# Editing a minibinder against an archaeal ferritin family protein

The target, a ferritin family protein from Archaea: MANLKELLEMALRAEIDSNRIYNEFSEKVKNALLKEKLRFLANEEAKHKVLIENIIKMKFPGEEINIPESTQVPLPEIKIEEKDPISKLLLQAMNVEKETSKFYSQIAEKLDYETGSLMRYLSSVEMSHYYFLEAEKEIAMRFEDYDQYFEMMHVGP

The starting design, a 70-residue minibinder: NPLIEIIRDRIRYVRRQMRDGDPSPKQMRALRRMLTGLRVFLRMVLRATGEPLDDDDAEFDADLDDDADQ

A model of the two together, with the target as the first chain:
Amino acid sequence: MANLKELLEMALRAEIDSNRIYNEFSEKVKNALLKEKLRFLANEEAKHKVLIENIIKMKFPGEEINIPESTQVPLPEIKIEEKDPISKLLLQAMNVEKETSKFYSQIAEKLDYETGSLMRYLSSVEMSHYYFLEAEKEIAMRFEDYDQYFEMMHVGP
Amino acid sequence: NPLIEIIRDRIRYVRRQMRDGDPSPKQMRALRRMLTGLRVFLRMVLRATGEPLDDDDAEFDADLDDDADQ
């Protein structure tokens, strides 16, 4: 059973991994607007790391922060493969955002009201990222369908 | 304490999204939860550090209650 400090340290790992994934995802994306939006999300996750670090410092003053490996965090793994369509990557990110939101709500239940309110804020932010990614996934799917149509029409030498 | 300005900046951002971002009903409810959580935490940090509530901090609570009416 993970204690509260360990749960918060898992949340730090979640934020670090999300920052890395959104940066990697932004490099794969060719659409300039989506690329900048993904970089914005990456920056948001870096700010979340700072907030969680400060929660740990407030609740456990003087204690070391020990950030676990990704395999020790109960959240889905995202795999970015070269040939994956953008919509598949957005769907994986949506799943991670939804599960991260649930995880942060569970952490909030283990905190006093005021500190828990910051974790509930973070939980709500992850759900707002989920809805943003959902809208972008629908756009990407329409673009991908259009590309398949053109490939069928442009069978050439 | 570096949290105070981070949280104030987050509150300003959330309020801009509520006002200017054309949120869906689900997005608006999430933004309201965000704002509530940020304000509760900010007040706790201000009490703990002895720092004053600024004028903008006090006005945010009143605005939220009005928006809940539709």

The target site is helical, with nonpolar residues such as L51, M58 and L118, the aromatic Y121, several serines, and the acidic E44 and E114. The binder lays two helices against it, the first carrying L3, I6, R10 and Y13, and the second making contacts from M34 to R47. All structures and binding outcomes here are computer predictions, not measurements.

## The second helix, from target Y113 to S128

What do V40R and F41H do together? Binder V40 rests against target Y113, E114 and S117, and binder F41 against target M58, T115 and L118.

Result: The variant is predicted to bind far worse and is dropped. It has no reliable pose from which to read new contacts. A long charged side chain and a polar ring probably disrupt nonpolar packing, though neither edit can be blamed alone.

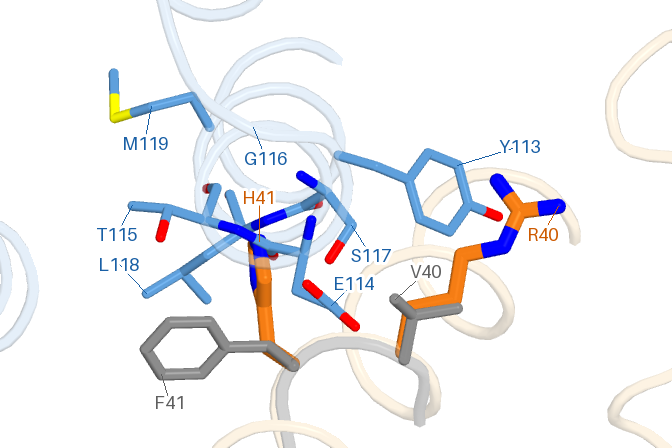
V40R and F41H laid onto the earlier design's pose, with old side chains in gray, new ones in orange and target residues Y113 to M119 in blue. Each close-up shows one of several predicted models, with close polar atoms joined by dashes; the text goes by what most predictions agree on, which may be fewer bonds.

How does M34Q fare, where the binder's methionine lies against target Y121, S124 and V125?

Result: Predicted binding is stronger, and this becomes the best design so far. Glutamine keeps those contacts and adds hydrogen bonds to target S124 and S128. It likely suits the spot by combining a reach similar to methionine's with an amide that can pair with serines.

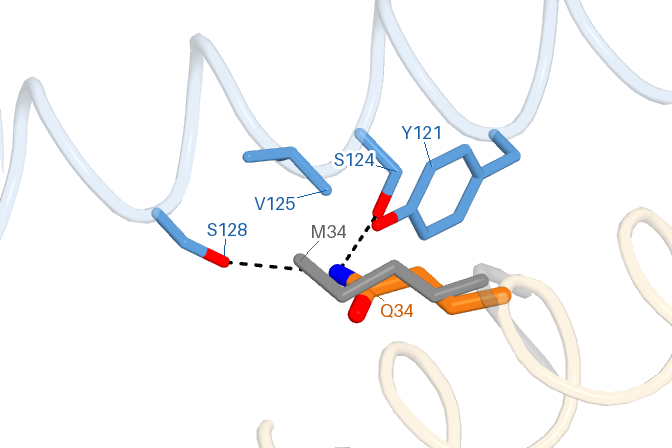
M34Q with target Y121, S124, V125 and S128.

What does R47K do, given that binder R47 forms a salt bridge with target E114?

Result: Predicted binding is about the same, and arginine stays. Lysine makes no lasting contact with the target, which suggests that this salt bridge contributes little.

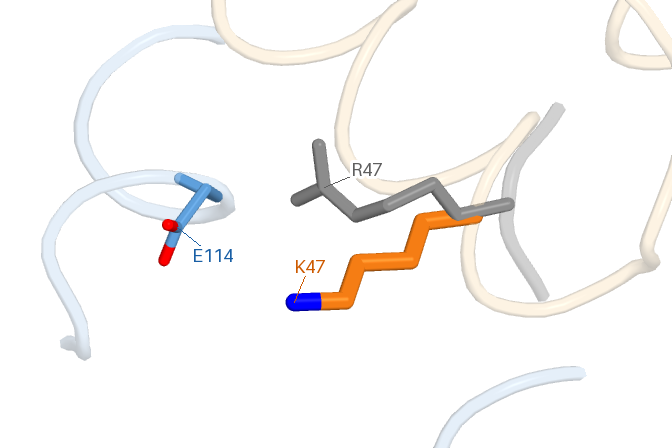
R47K with target E114.

What about M44Q with R47N? Binder M44 touches target M58 and E114, and binder R47 pairs with the same glutamate.

Result: The pair is predicted to impair binding severely and is discarded. The variant cannot be placed on the target with confidence. Since R47K loses the salt bridge without clear cost, losing methionine's nonpolar packing is the likelier cause, but an effect of asparagine cannot be excluded.

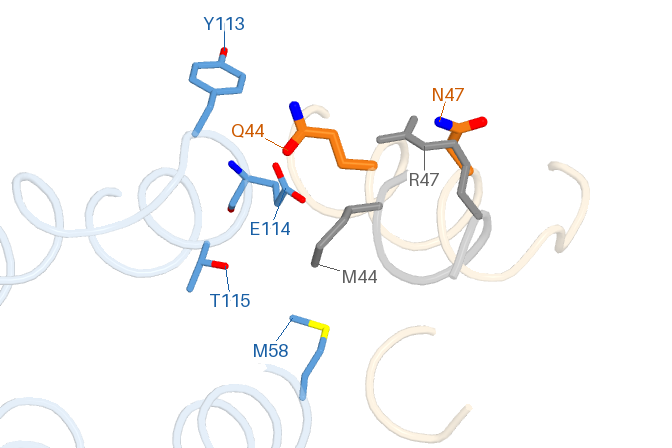
M44Q and R47N with target M58, Y113, E114 and T115.

## The binder's first helix and the target face from S117 to Y131

Does Q17R matter, when Q17 on the binder's first helix has no stable contact with the target?

Result: The edit is predicted to improve binding and is carried forward alongside M34Q. Arginine finds no steady partner either, so the contacts do not explain the gain.

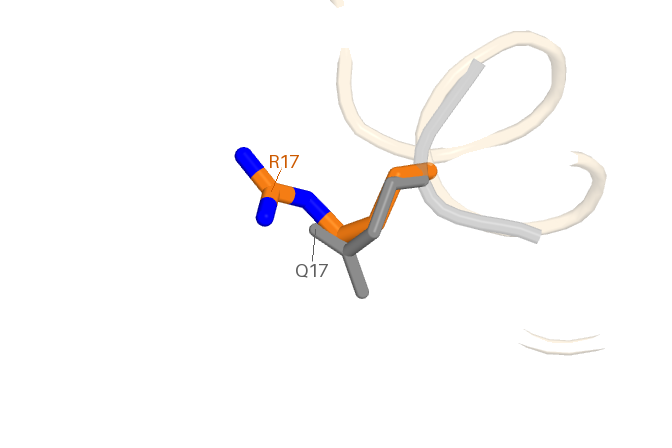
Q17R, with no target residue close enough to draw.

What follows from A30L, where alanine on the binder's second helix only grazes target S124?

Result: This variant is predicted to bind better and becomes the best design so far. Leucine reaches target M127 and Y131. The larger side chain probably helps by covering nonpolar surface that alanine is too short to meet.

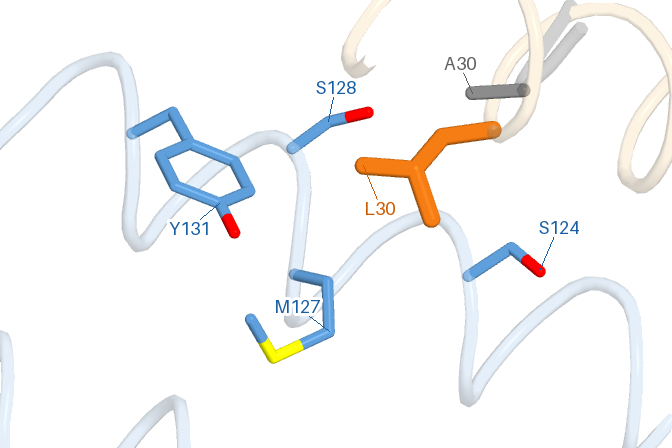
A30L with target S124, M127, S128 and Y131.

How do I6L and G37N fare together? Binder I6 brushes target V50 and L51, while binder G37 forms a backbone hydrogen bond to target S117.

Result: Predicted binding is stronger, and both edits are kept. Binder L6 settles against target V50 and L51, and binder N37 lies against target S117, R120 and Y121, hydrogen bonding to R120. Elsewhere, binder R33 meets target S124, binder F41 shifts from target M58 and T115 to I55, and binder R10 loses a hydrogen bond to target Y121. Closer packing and the new polar contact may both help, but their shares cannot be separated.

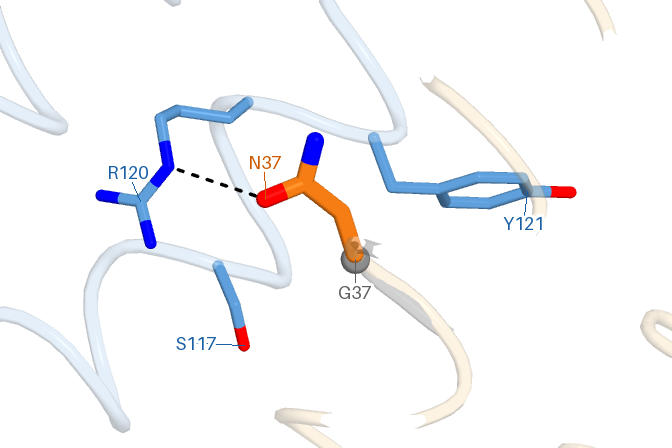
G37N with target S117, R120 and Y121.

## Around target M58 and E114, and the binder's ends

What is the effect of A48M, at a second-helix alanine that has no regular contact with the target?

Result: Predicted binding hardly moves, so the edit is not kept. Methionine reaches target M58 and K59. Packing at this edge may be too exposed to repay the cost of ordering a flexible side chain.

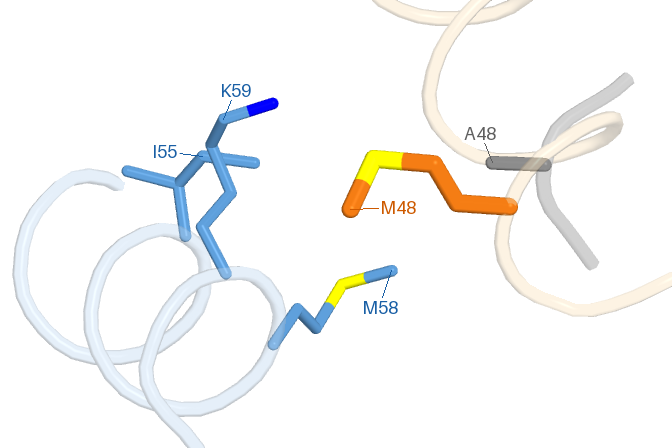
A48M with target I55, M58 and K59.

What does V40I do where the binder's valine meets target Y113, E114 and S117?

Result: The variant is predicted to bind about as well, and valine remains. Isoleucine touches the same residues, so either branched nonpolar side chain seems adequate.

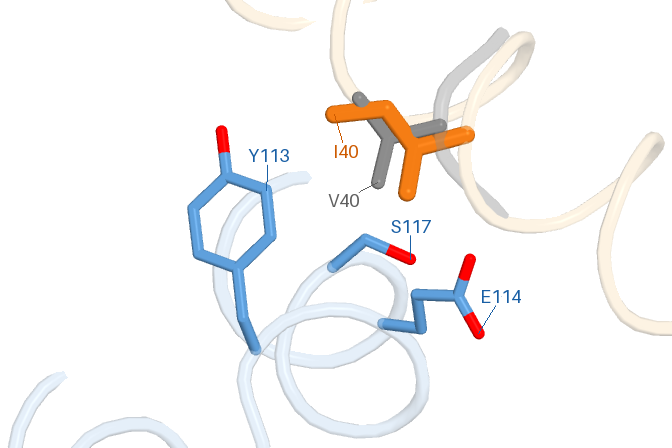
V40I with target Y113, E114 and S117.

How does P2K fare, replacing a proline at the start of the binder's first helix that holds no target contact?

Result: Predicted binding is essentially unchanged, and proline stays. Lysine also has no steady partner, which may be why. Binder R10 regains its hydrogen bond to target Y121 without evident benefit.

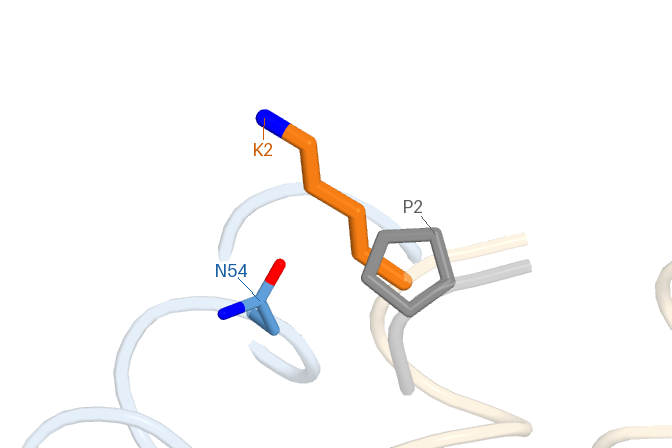
P2K with target N54.

What if P2K and A48M are combined, at two binder positions that do not consistently touch the target?

Result: The pair makes little difference to predicted binding and is set aside. Binder M48 touches target M58, while binder K2 remains free. Binder R10 hydrogen bonds to target Y121, and binder Q27 meets target S128 and bonds to its backbone. Extra contacts do not necessarily mean stronger predicted binding.

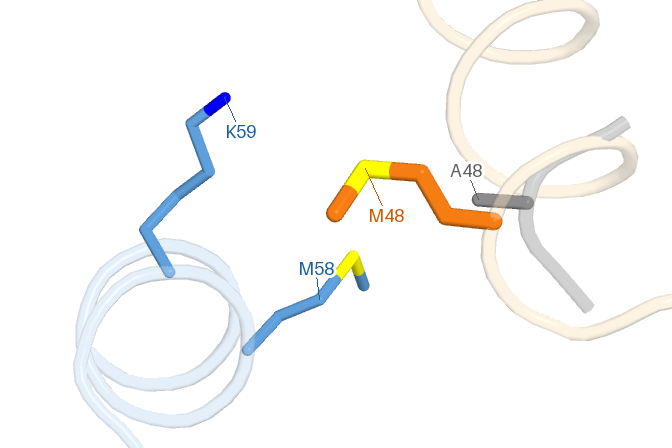
A48M with target M58 and K59.

Does A68E make a difference, in a loop near the binder's C-terminus where alanine has no stable target contact?

Result: Predicted binding stays level, and the edit is not adopted. Glutamate is probably too far from the target to matter, although binder Q27 picks up a contact with target S128.

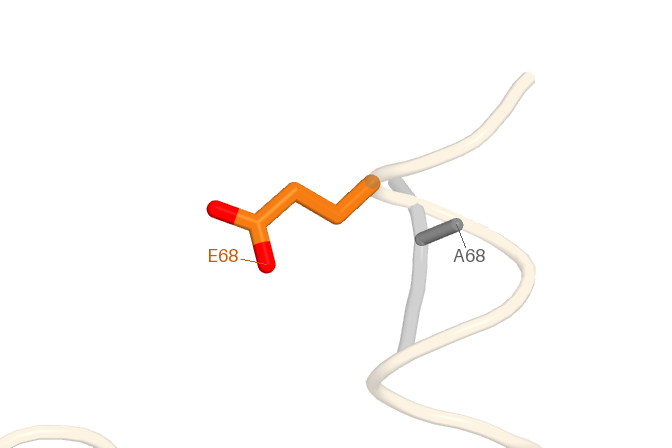
A68E, with no target residue near enough to show.

## Target Y121 and the surrounding surface

What comes of R33F, where the binder's arginine leans on target S124?

Result: The variant is predicted to bind much as before, so arginine is retained. Phenylalanine touches target R120 and S124, and binder Q34 gains a hydrogen bond to S124. The position appears to accept either a charged or an aromatic side chain.

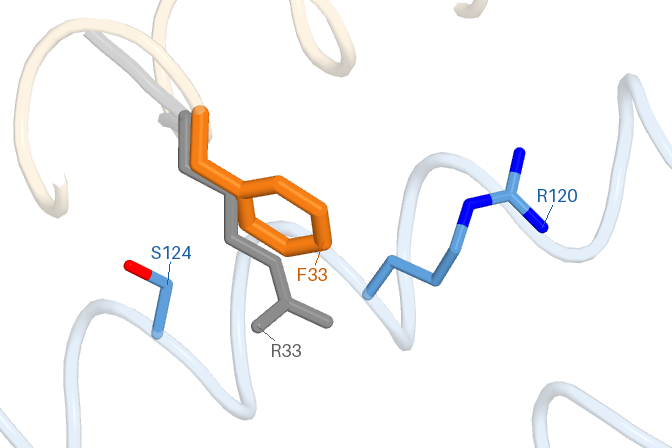
R33F with target R120 and S124.

How does F41M fare? Binder F41 sits against target I55 and L118 and makes a backbone hydrogen bond to target S117.

Result: There is no clear change in predicted binding, and phenylalanine stays. Methionine keeps those interactions and also packs against target L51, S117 and Y121. Binder L3 gains target I55 and binder R10 bonds to target Y121, while binder Y13 loses target F40. Nonpolar bulk seems to count for more here than an aromatic ring.

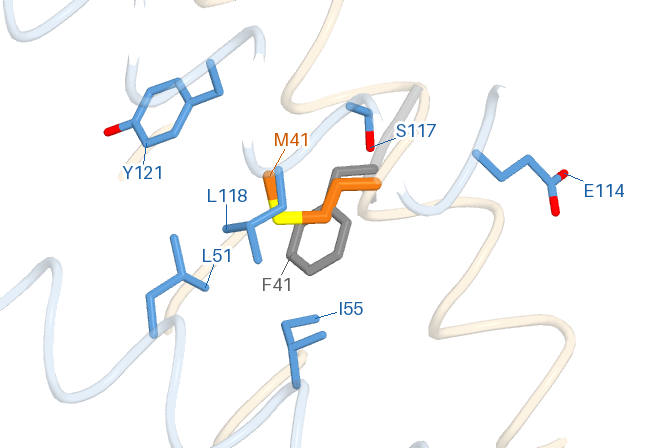
F41M with target L51, I55, E114, S117, L118 and Y121.

What does R47K do in the present best design so far, where binder R47 still pairs with target E114?

Result: Predicted binding is again about the same, and the edit is left out. Lysine holds no steady contact, further suggesting that the salt bridge is dispensable.

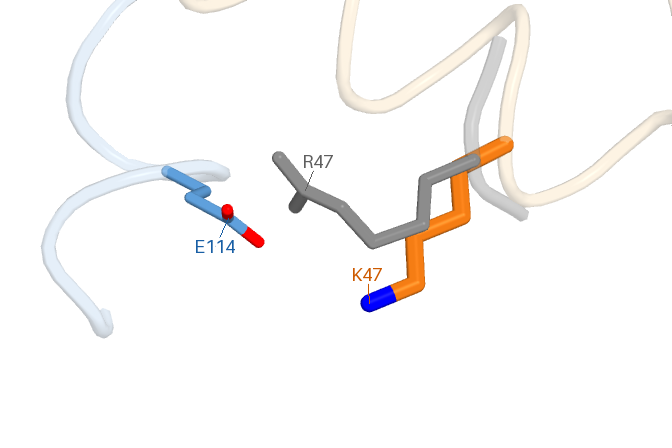
R47K beside target E114.

What happens with L6I and L38T together? Binder L6 contacts target V50 and L51, and binder L38 rests on target Y121.

Result: Predicted binding is far weaker, and both leucines stay. Binder I6 keeps only target L51, while binder T38 still touches target Y121. Binder R33 loses target S124, although binder R10 gains packing and a hydrogen bond with target Y121, and binder N37 a backbone bond to target S117. The smaller, more polar threonine may cover the tyrosine poorly, and isoleucine may fit less snugly, but neither edit is tested alone.

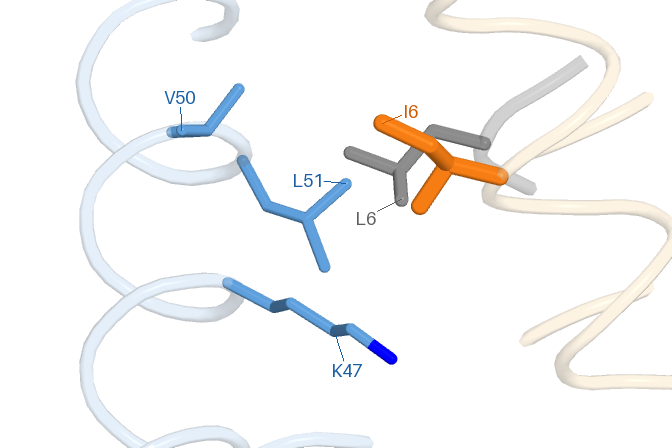
L6I with target K47, V50 and L51.

What is the effect of Q34V? Binder Q34 lies against target Y121, S124 and V125, hydrogen bonding to S128 and the backbone of S124.

Result: The edit is predicted to impair binding greatly, so glutamine stays. Valine touches the same residues but forms neither hydrogen bond. Binder R33 loses target S124, while binder L30 gains target S128 and binder R10 bonds to target Y121. Since methionine and valine both do worse than glutamine, its long reach and polar tip probably matter together.

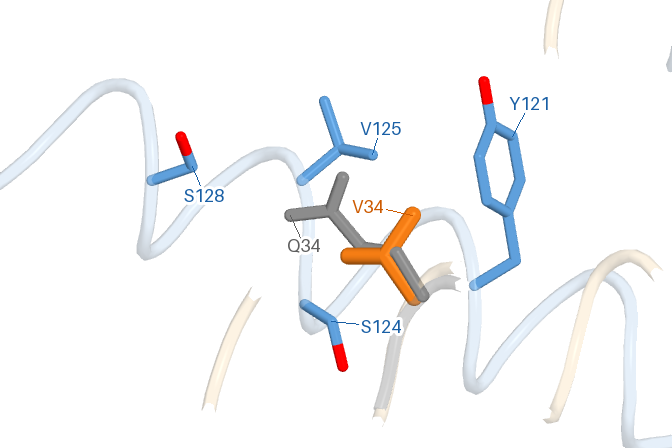
Q34V with target Y121, S124, V125 and S128.

## What this target wants from a binder

The best design overall carries I6L, Q17R, A30L, M34Q and G37N, and is predicted to bind far better than the starting design.

Its sequence: NPLIELIRDRIRYVRRRMRDGDPSPKQMRLLRRQLTNLRVFLRMVLRATGEPLDDDDAEFDADLDDDADQ

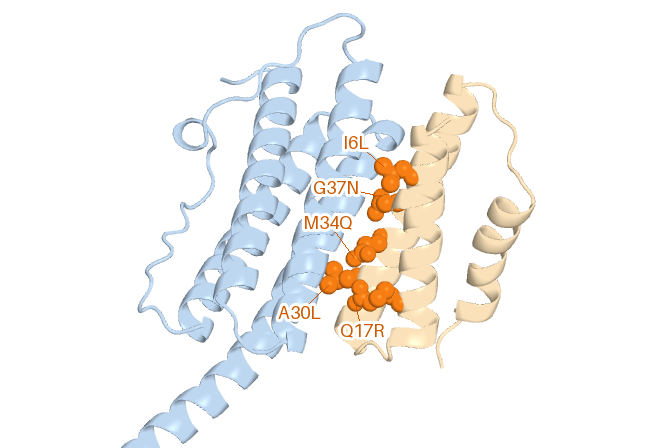
The whole final complex, with the target in pale blue, the binder in pale orange and side chains that differ from the start as orange spheres.

The predictions favor a second helix that mixes nonpolar packing with well-placed amides. The clearest preferences are glutamine at binder position 34, bonding to target S124 and S128, and leucine at 30, reaching target M127 and Y131. Binder N37 beside target R120 and binder L6 against target V50 and L51 are favored as a pair. Binder R17 also helps, for no visible reason.

Along the rest of that helix, the predictions favor keeping nonpolar side chains: leucine at 38, valine or isoleucine at 40, phenylalanine or methionine at 41, and methionine at 44. They argue against polar or charged replacements there, although that evidence comes only from paired edits, and against valine at 34. The edits tried at binder positions 2, 33, 48 and 68, like lysine at 47, leave predicted binding about the same.